Changes to a minibinder against a putative bacterial inner membrane protein

The target is a putative inner membrane protein from bacteria.

Target sequence: MTTPCFRYQWDAAKALANRRKHGVSFDVAVGVFRDPLALTIADPAHSETEERWITLGVVPETGLLVVVHTWAEWSENEIDVRMISARRASRREQRDYEGGDL

Starting binder sequence: SYKDLRELFREKIEELAEKHGLSEEEVLAKLIEVFADFPFSKVYPYFSKRVPAEELDRFLRNVIDEKAAELDRKLQ

Folding the sequences together gives this model.
Amino acid sequence: MTTPCFRYQWDAAKALANRRKHGVSFDVAVGVFRDPLALTIADPAHSETEERWITLGVVPETGLLVVVHTWAEWSENEIDVRMISARRASRREQRDYEGGDL
Amino acid sequence: SYKDLRELFREKIEELAEKHGLSEEEVLAKLIEVFADFPFSKVYPYFSKRVPAEELDRFLRNVIDEKAAELDRKLQ
Repeated sequence: MTTPCFRYQWDAAKALANRRKHGVSFDVAVGVFRDPLALTIADPAHSETEERWITLGVVPETGLLVVVHTWAEWSENEIDVRMISARRASRREQRDYEGGDL
Repeated sequence: SYKDLRELFREKIEELAEKHGLSEEEVLAKLIEVFADFPFSKVYPYFSKRVPAEELDRFLRNVIDEKAAELDRKLQ
């Protein structure tokens, strides 16, 4: 069982806007995908033409983050993940994370 | 299921936190570092469409056990 290659990318202007608005850099926020307790759900509000997902996960030293991202399979072993937004989780989202439900 | 795997992971966190006198938050942070080369939350949905659920569950339980044992050794 061979793990696919995950590539992370984002629009630089959106990353800067996110950093200014939420205080979270995208290069730090990709850490949510390493959290085995992370929860991921489809984002139905933005799924008309591309797979958009919401991932709730912990990044050490930063805390629990909410990340909106895409998921695109380029080939059988390559997945592109585009970061759209990242912010710190609310207290309700912390409870959802602890309970395993979104 | 992913829920069952999350429960196994939480059990490992609780055991390590108690054994080593650490908070569960600190143990989680350390386990995430041990998982740096294994993006568990993306591996699951990728393989859930490609392999039988029982095979995937068994494989990932073994990964959780191995990573927890690795951290246990580091903390001793």

Every structure and outcome described here is a computational prediction, and none comes from a laboratory measurement.

1. In the starting binder, the first incumbent, Ile32 in helix 2 lies against the target's Arg34, Asp35, Val58 and Pro60. What does the change Ile32→Val do to the complex? It is predicted to destabilize it. Valine still meets Arg34, Asp35 and Pro60 but no longer reaches Val58, which suggests that isoleucine's extra carbon fills useful nonpolar space.

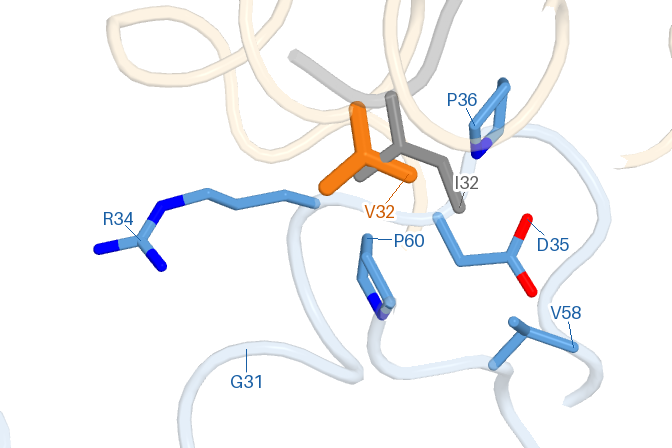
Ile32→Val near target Arg34, Asp35, Val58 and Pro60, with the old side chain in gray, the new one in orange and target residues in blue. Here and below, any dashes link polar atoms that lie close in one sampled model; only those that persist from model to model count as bonds in the text.

2. Arg6 in binder helix 1 hydrogen-bonds to the backbone of target Leu37 and Tyr97 and rests against Leu37 and Leu39. How does Arg6→Asp fare? The calculation strongly disfavors it. The binder cannot be placed reliably, so its new contacts are unknown. A short, negative side chain is probably a poor substitute for a long one that can donate hydrogen bonds to backbone carbonyls.

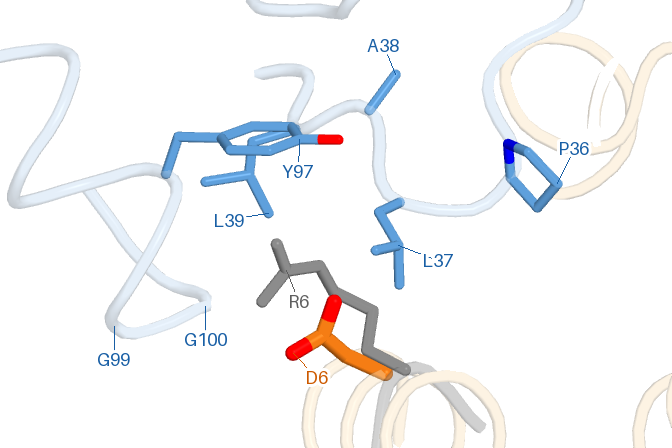
Arg6→Asp, shown with target Leu37, Leu39, Tyr97 and Gly100.

3. Phe40 in binder helix 3 sits against target Pro36. What follows from Phe40→Asp? This candidate is disfavored relative to the incumbent. The aspartate only grazes target Phe33, while binder Pro39 loses contact with target Phe6 and binder Tyr46 with target Trp71. A charge beside this nonpolar surface may unsettle the way helix 3 sits.

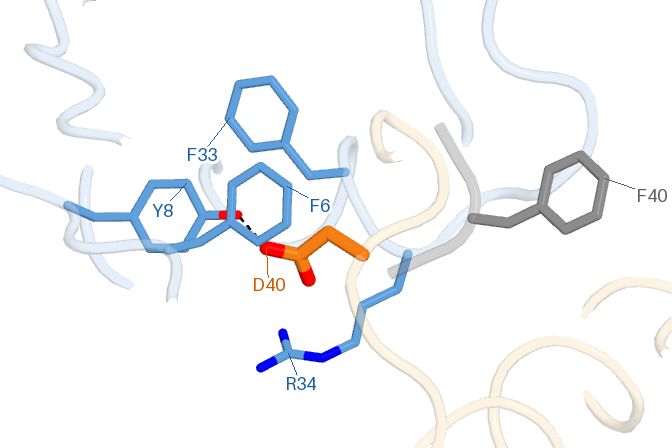
Phe40→Asp near target Phe6, Tyr8, Phe33 and Arg34, with the old binder laid onto the new pose.

4. Phe9 in binder helix 1 covers target Pro36 and Leu37. How does the calculation treat Phe9→Tyr? It disfavors the change. Tyrosine touches the same residues, but binder Ile32 loses its contact with target Val58. The added hydroxyl gains no hydrogen bond to the target and may shift the fit, though the local contacts alone do not explain the result.

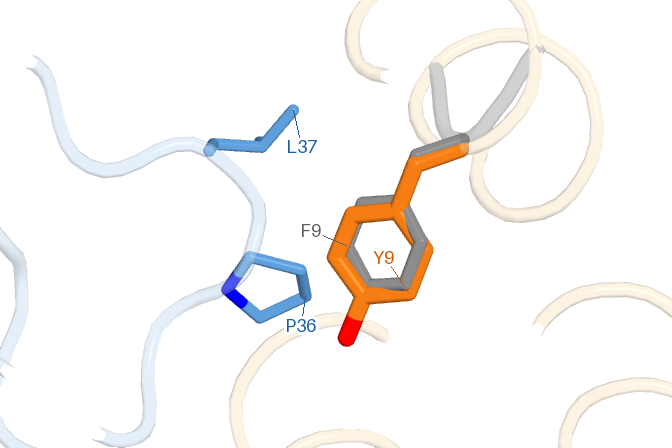
Phe9→Tyr beside target Pro36 and Leu37.

5. Tyr46 in binder helix 3 lies among target Pro4, Trp71 and Ile79, hydrogen-bonding to Asn77 and the backbone of Glu76. What is the effect of Tyr46→Arg? It is predicted to destabilize the complex greatly. Arginine finds no lasting partner on the target, and binder Ile32, Phe47 and Glu55 lose touch with target Val58, Thr3 and Met1, respectively. Such scattered losses suggest that, in this incumbent, the tyrosine helps position the whole binder.

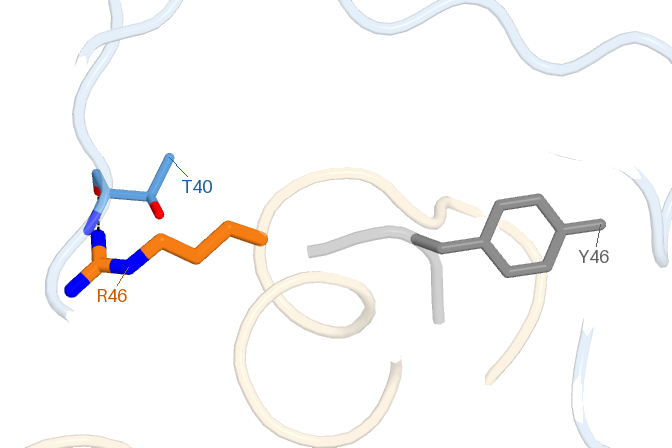
Tyr46→Arg with target Thr40, the old binder superimposed on the new pose.

6. Leu28 in binder helix 2 contacts target Leu37 and Val58. How does Leu28→Ile compare with the incumbent? It is disfavored by the calculation. Isoleucine keeps Leu37 but loses Val58. The two side chains are equal in size, so shape is the likely cause: isoleucine branches nearer the backbone and places its bulk differently.

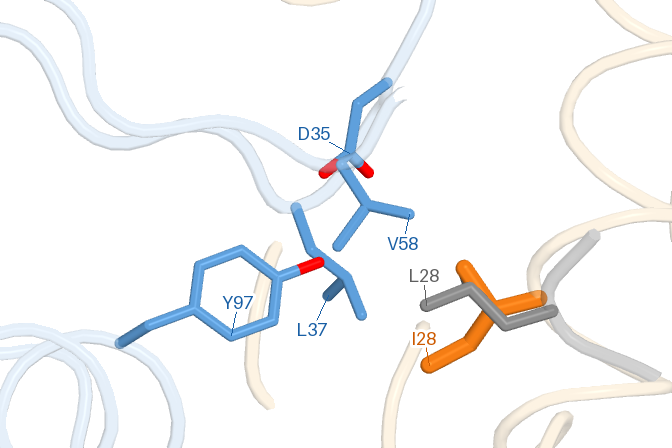
Leu28→Ile among target Asp35, Leu37, Val58 and Tyr97.

7. What happens with Arg6→Pro, at the binder position that bonds to the backbone of target Leu37 and Tyr97? A large destabilization is predicted. Proline makes only faint contact with Leu37. Binder Tyr2 also loses its hydrogen bond to the backbone of target Ala38, and binder Leu28 parts from Leu37. Proline cannot supply arginine's hydrogen bonds and may distort helix 1 as well.

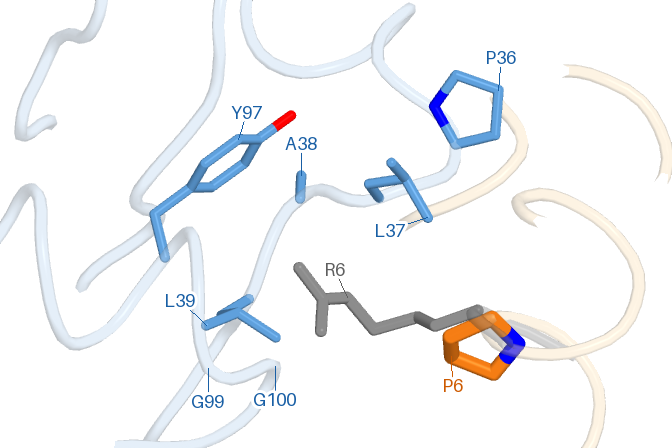
Arg6→Pro, shown with target Leu37, Ala38, Leu39 and Tyr97.

8. Binder Arg6 also lays its side chain along target Leu37 and Leu39. Where does Arg6→Val stand? This candidate is strongly disfavored. Valine scarcely reaches Leu37, although contacts elsewhere hold. Together with the aspartate and proline results, this suggests that the position depends on arginine's length and hydrogen-bond donors.

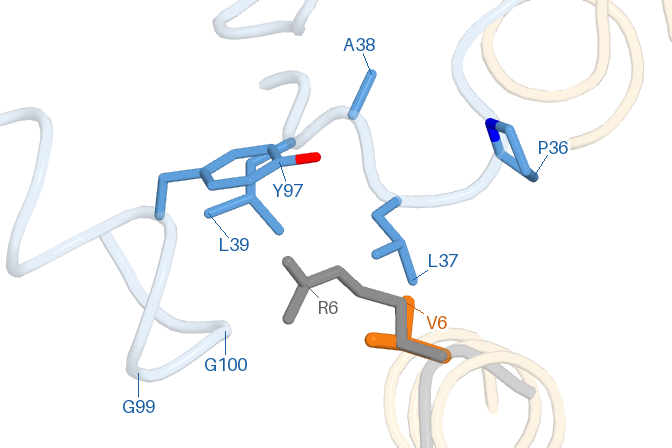
Arg6→Val near target Leu37, Leu39 and Tyr97.

9. Phe47 in binder helix 3 lies along the target's N-terminal Met1, Thr2, Thr3 and Pro4. What does Phe47→Tyr do? Predicted stability stays about the same, and the incumbent keeps phenylalanine. Tyrosine touches Met1 and Thr2 and hydrogen-bonds to the Thr2 backbone, but gives up Thr3 and Pro4. The new bond may roughly offset the lost packing.

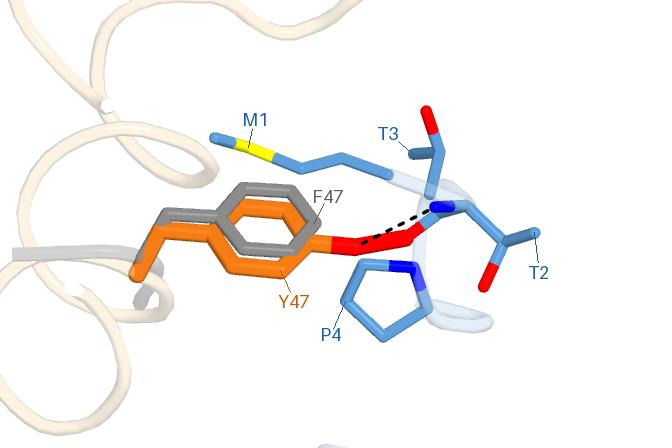
Phe47→Tyr alongside target Met1, Thr2, Thr3 and Pro4.

10. Binder Leu28 spans target Leu37 and Val58. How does the complex respond to Leu28→Ala? It is predicted to be much less stable. Alanine holds no consistent contact with the target, and a new hydrogen bond between the backbones of binder Ser41 and target Phe33 does not compensate. A methyl group probably leaves a gap where leucine covers nonpolar surface.

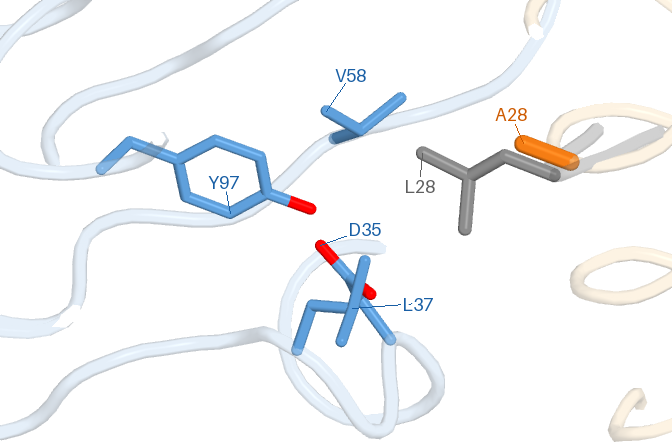
Leu28→Ala with target Asp35, Leu37, Val58 and Tyr97.

11. What comes of Leu28→His, at that same binder position against target Leu37 and Val58? The change is predicted to stabilize the complex, and this candidate becomes the incumbent. Histidine keeps the packing against Leu37 and Val58 and adds a hydrogen bond to target Asp35. Its ring seems to offer the reach that isoleucine and alanine lack, along with a polar nitrogen suited to the nearby carboxylate.

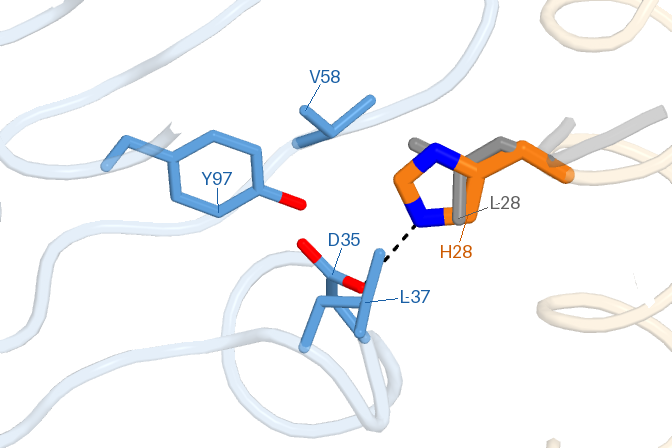
Leu28→His among target Asp35, Leu37, Val58 and Tyr97.

12. In the incumbent, Lys42 of helix 3 lies against target Phe6, Phe33 and Trp71 and hydrogen-bonds to His69. How does Lys42→Leu fare? The calculation favors it, so Leu42 joins His28 in the incumbent. Leucine gives up the His69 bond, keeps the aromatic neighbors and adds target Tyr8, while binder Ser41 gains packing against Phe33. This aromatic pocket probably suits a nonpolar side chain better than a charged one, which is costly to remove from water.

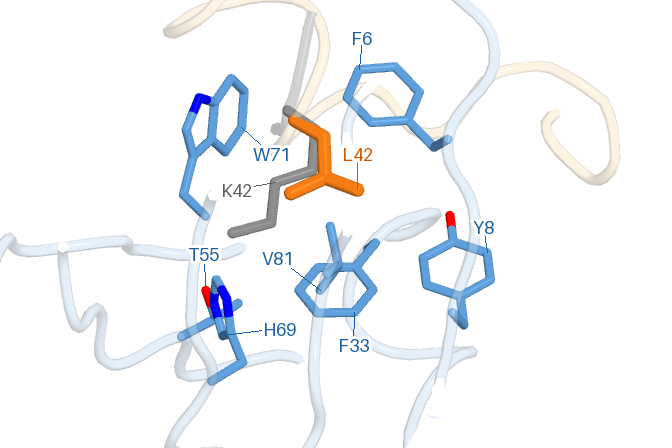
Lys42→Leu with target Phe6, Tyr8, Phe33, His69 and Trp71.

13. Pro45, within binder helix 3, touches target Trp71. What is predicted for Pro45→Thr? The change is favored and is carried forward with His28 and Leu42. Threonine contacts target Trp53 as well as Trp71. Farther away, binder Tyr2, Arg6 and Leu31 gain contact with target Leu39, Gly100 and Pro36, respectively, while hydrogen bonds from binder Tyr2, Ala36 and Phe40 to target Pro36, Arg34 and Phe33 disappear. The benefit may come from the added tryptophan contact, from relieving the helix of a proline, or from both.

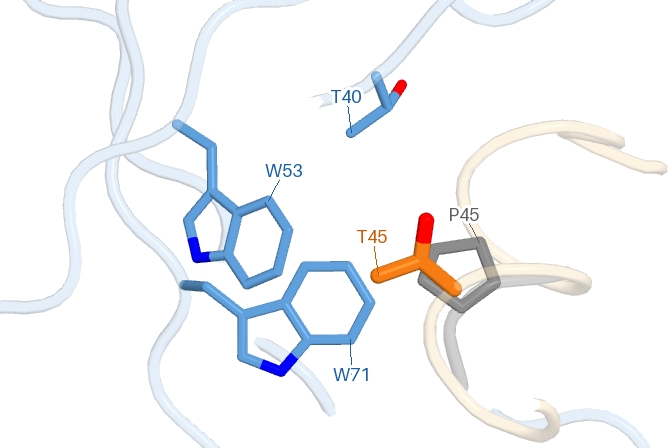
Pro45→Thr near target Thr40, Trp53 and Trp71.

14. Arg10 in binder helix 1 now leans on target Leu37 and forms a salt bridge with Glu98. What is the effect of Arg10→Asn? The calculation finds little difference, and the incumbent stands. Asparagine only brushes Leu37, the salt bridge is gone, and binder Leu31 loses target Pro36. The bridge apparently contributes little, as is common for ion pairs exposed to water.

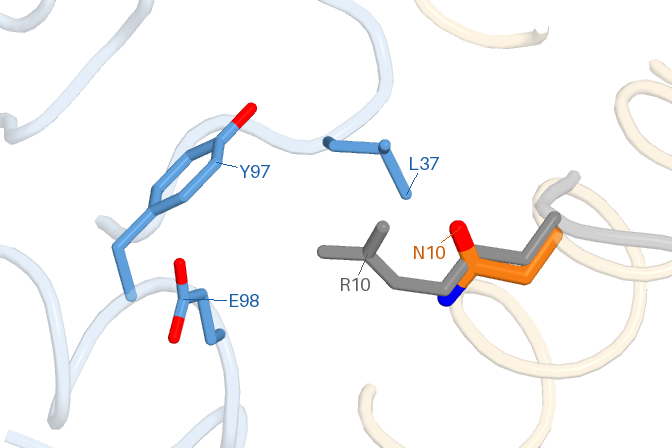
Arg10→Asn beside target Leu37, Tyr97 and Glu98.

15. Binder Phe9 presents its ring to target Pro36 and Leu37. How does Phe9→Val compare? It comes out about level with the incumbent and is not adopted. Valine still contacts Pro36 and Leu37, though binder Arg6 loses target Gly100. Set beside the tyrosine result, this suggests that nonpolar character matters more here than an aromatic ring.

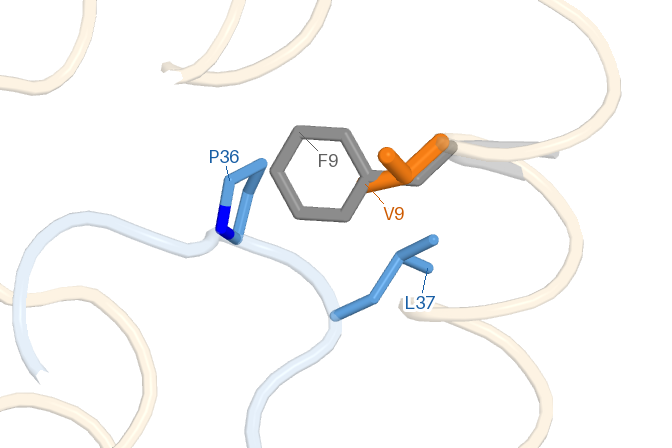
Phe9→Val beside target Pro36 and Leu37.

16. With His28, Leu42 and Thr45 in place, binder Tyr46 contacts target Pro4, Trp71 and Ile79 and bonds to the Glu76 backbone. What does Tyr46→Arg do to this incumbent? Predicted stability is essentially unchanged, and tyrosine stays. Arginine lies against target Trp71, Glu73 and Ile79, keeps the Glu76 bond and forms a salt bridge with Glu73. Binder Leu56 gains target Met1, while binder Phe38 loses Thr3 and binder Phe47 loses Thr2 and Thr3. The same change is strongly disfavored in candidate 5, so the intervening changes may together steady the binder enough for arginine to settle, though none can be singled out.

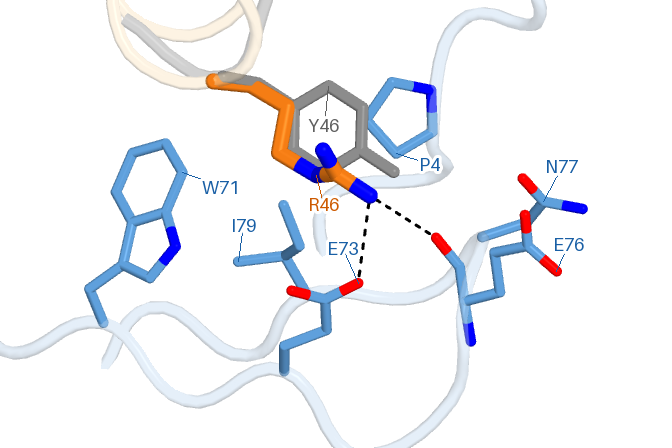
Tyr46→Arg with target Pro4, Trp71, Glu73, Glu76 and Ile79.

17. Binder Phe40 now makes only light contact with target Phe33 and Pro36. What follows from Phe40→Leu? The calculation has no clear preference, so phenylalanine remains. Leucine rests against Pro36 and binder Tyr2 regains its bond to that residue's backbone, but binder Arg6 and Leu31 lose target Gly100 and Pro36, respectively. Another nonpolar side chain appears acceptable where aspartate, tried in the starting binder, is disfavored.

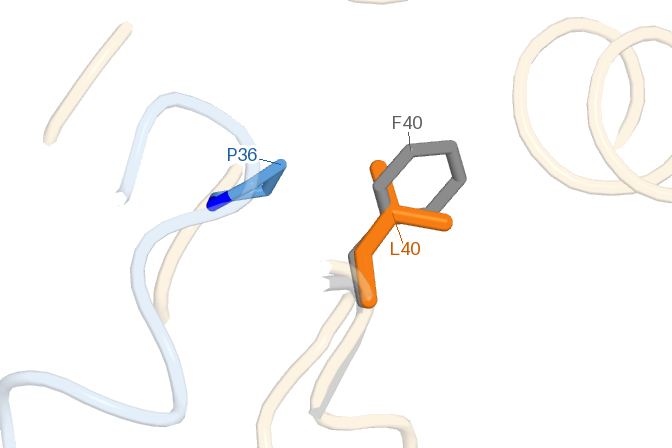
Phe40→Leu next to target Pro36.

18. How does Arg10→Leu fare, where the binder's arginine touches target Leu37 and pairs with Glu98? It is predicted to be roughly neutral, leaving the incumbent in place. Leucine keeps the Leu37 contact without the salt bridge. As with asparagine, the result implies that a positive charge is dispensable here.

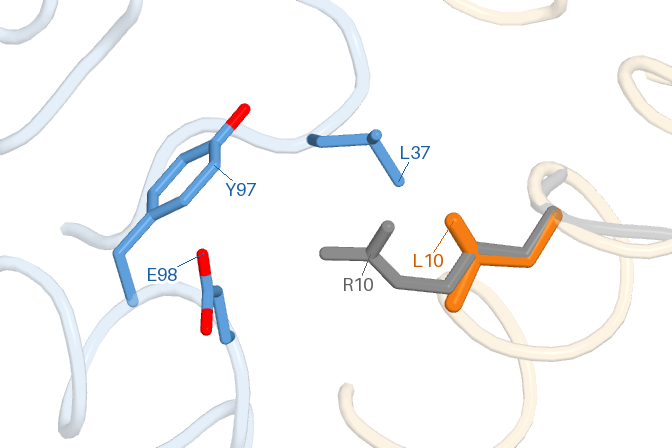
Arg10→Leu near target Leu37, Tyr97 and Glu98.

The best design overall is candidate 13, which carries Leu28→His, Lys42→Leu and Pro45→Thr. The calculation strongly favors it over the starting binder, and its interface is predicted with confidence.

Final binder sequence: SYKDLRELFREKIEELAEKHGLSEEEVHAKLIEVFADFPFSLVYTYFSKRVPAEELDRFLRNVIDEKAAELDRKLQ

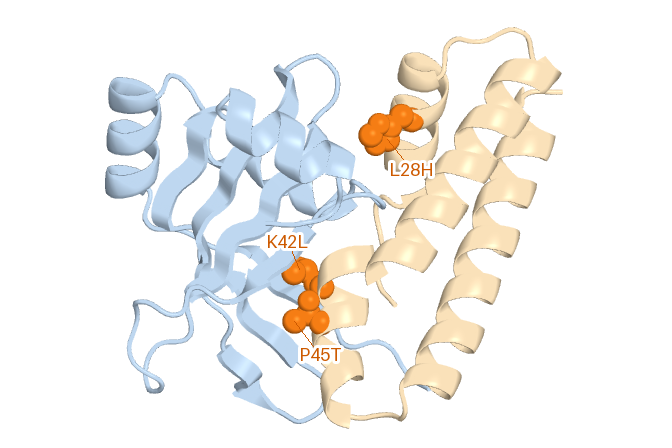
The whole final complex, with the target in pale blue, the binder in pale orange and the side chains that differ from the start as orange spheres.

The predictions favor a binder that grips both the target's loop around Asp35, Pro36 and Leu37 and its aromatic surface around Phe33 and Trp71. At the loop, binder position 6 calls for arginine, long enough to hydrogen-bond to the target backbone. Position 28 does best with histidine, which reaches target Leu37 and Val58 while bonding to Asp35, and position 32 prefers isoleucine to the smaller valine. Positions 9 and 40 suit nonpolar side chains, with some freedom in size.

On the aromatic surface, the predictions favor leucine over lysine at binder position 42 and threonine over proline at 45. Position 46 suits a large side chain that both packs and hydrogen-bonds: tyrosine serves throughout, while arginine matches it only in the final design. Position 47 accepts phenylalanine or tyrosine against the target's N-terminus, and position 10 tolerates the loss of its salt bridge.

The choices to avoid, according to the calculation, are short side chains or proline at binder position 6, alanine or isoleucine at 28, valine at 32, tyrosine at 9 and aspartate at 40. Each preference is computed in a particular binder, and position 46 shows that it can shift when other residues change.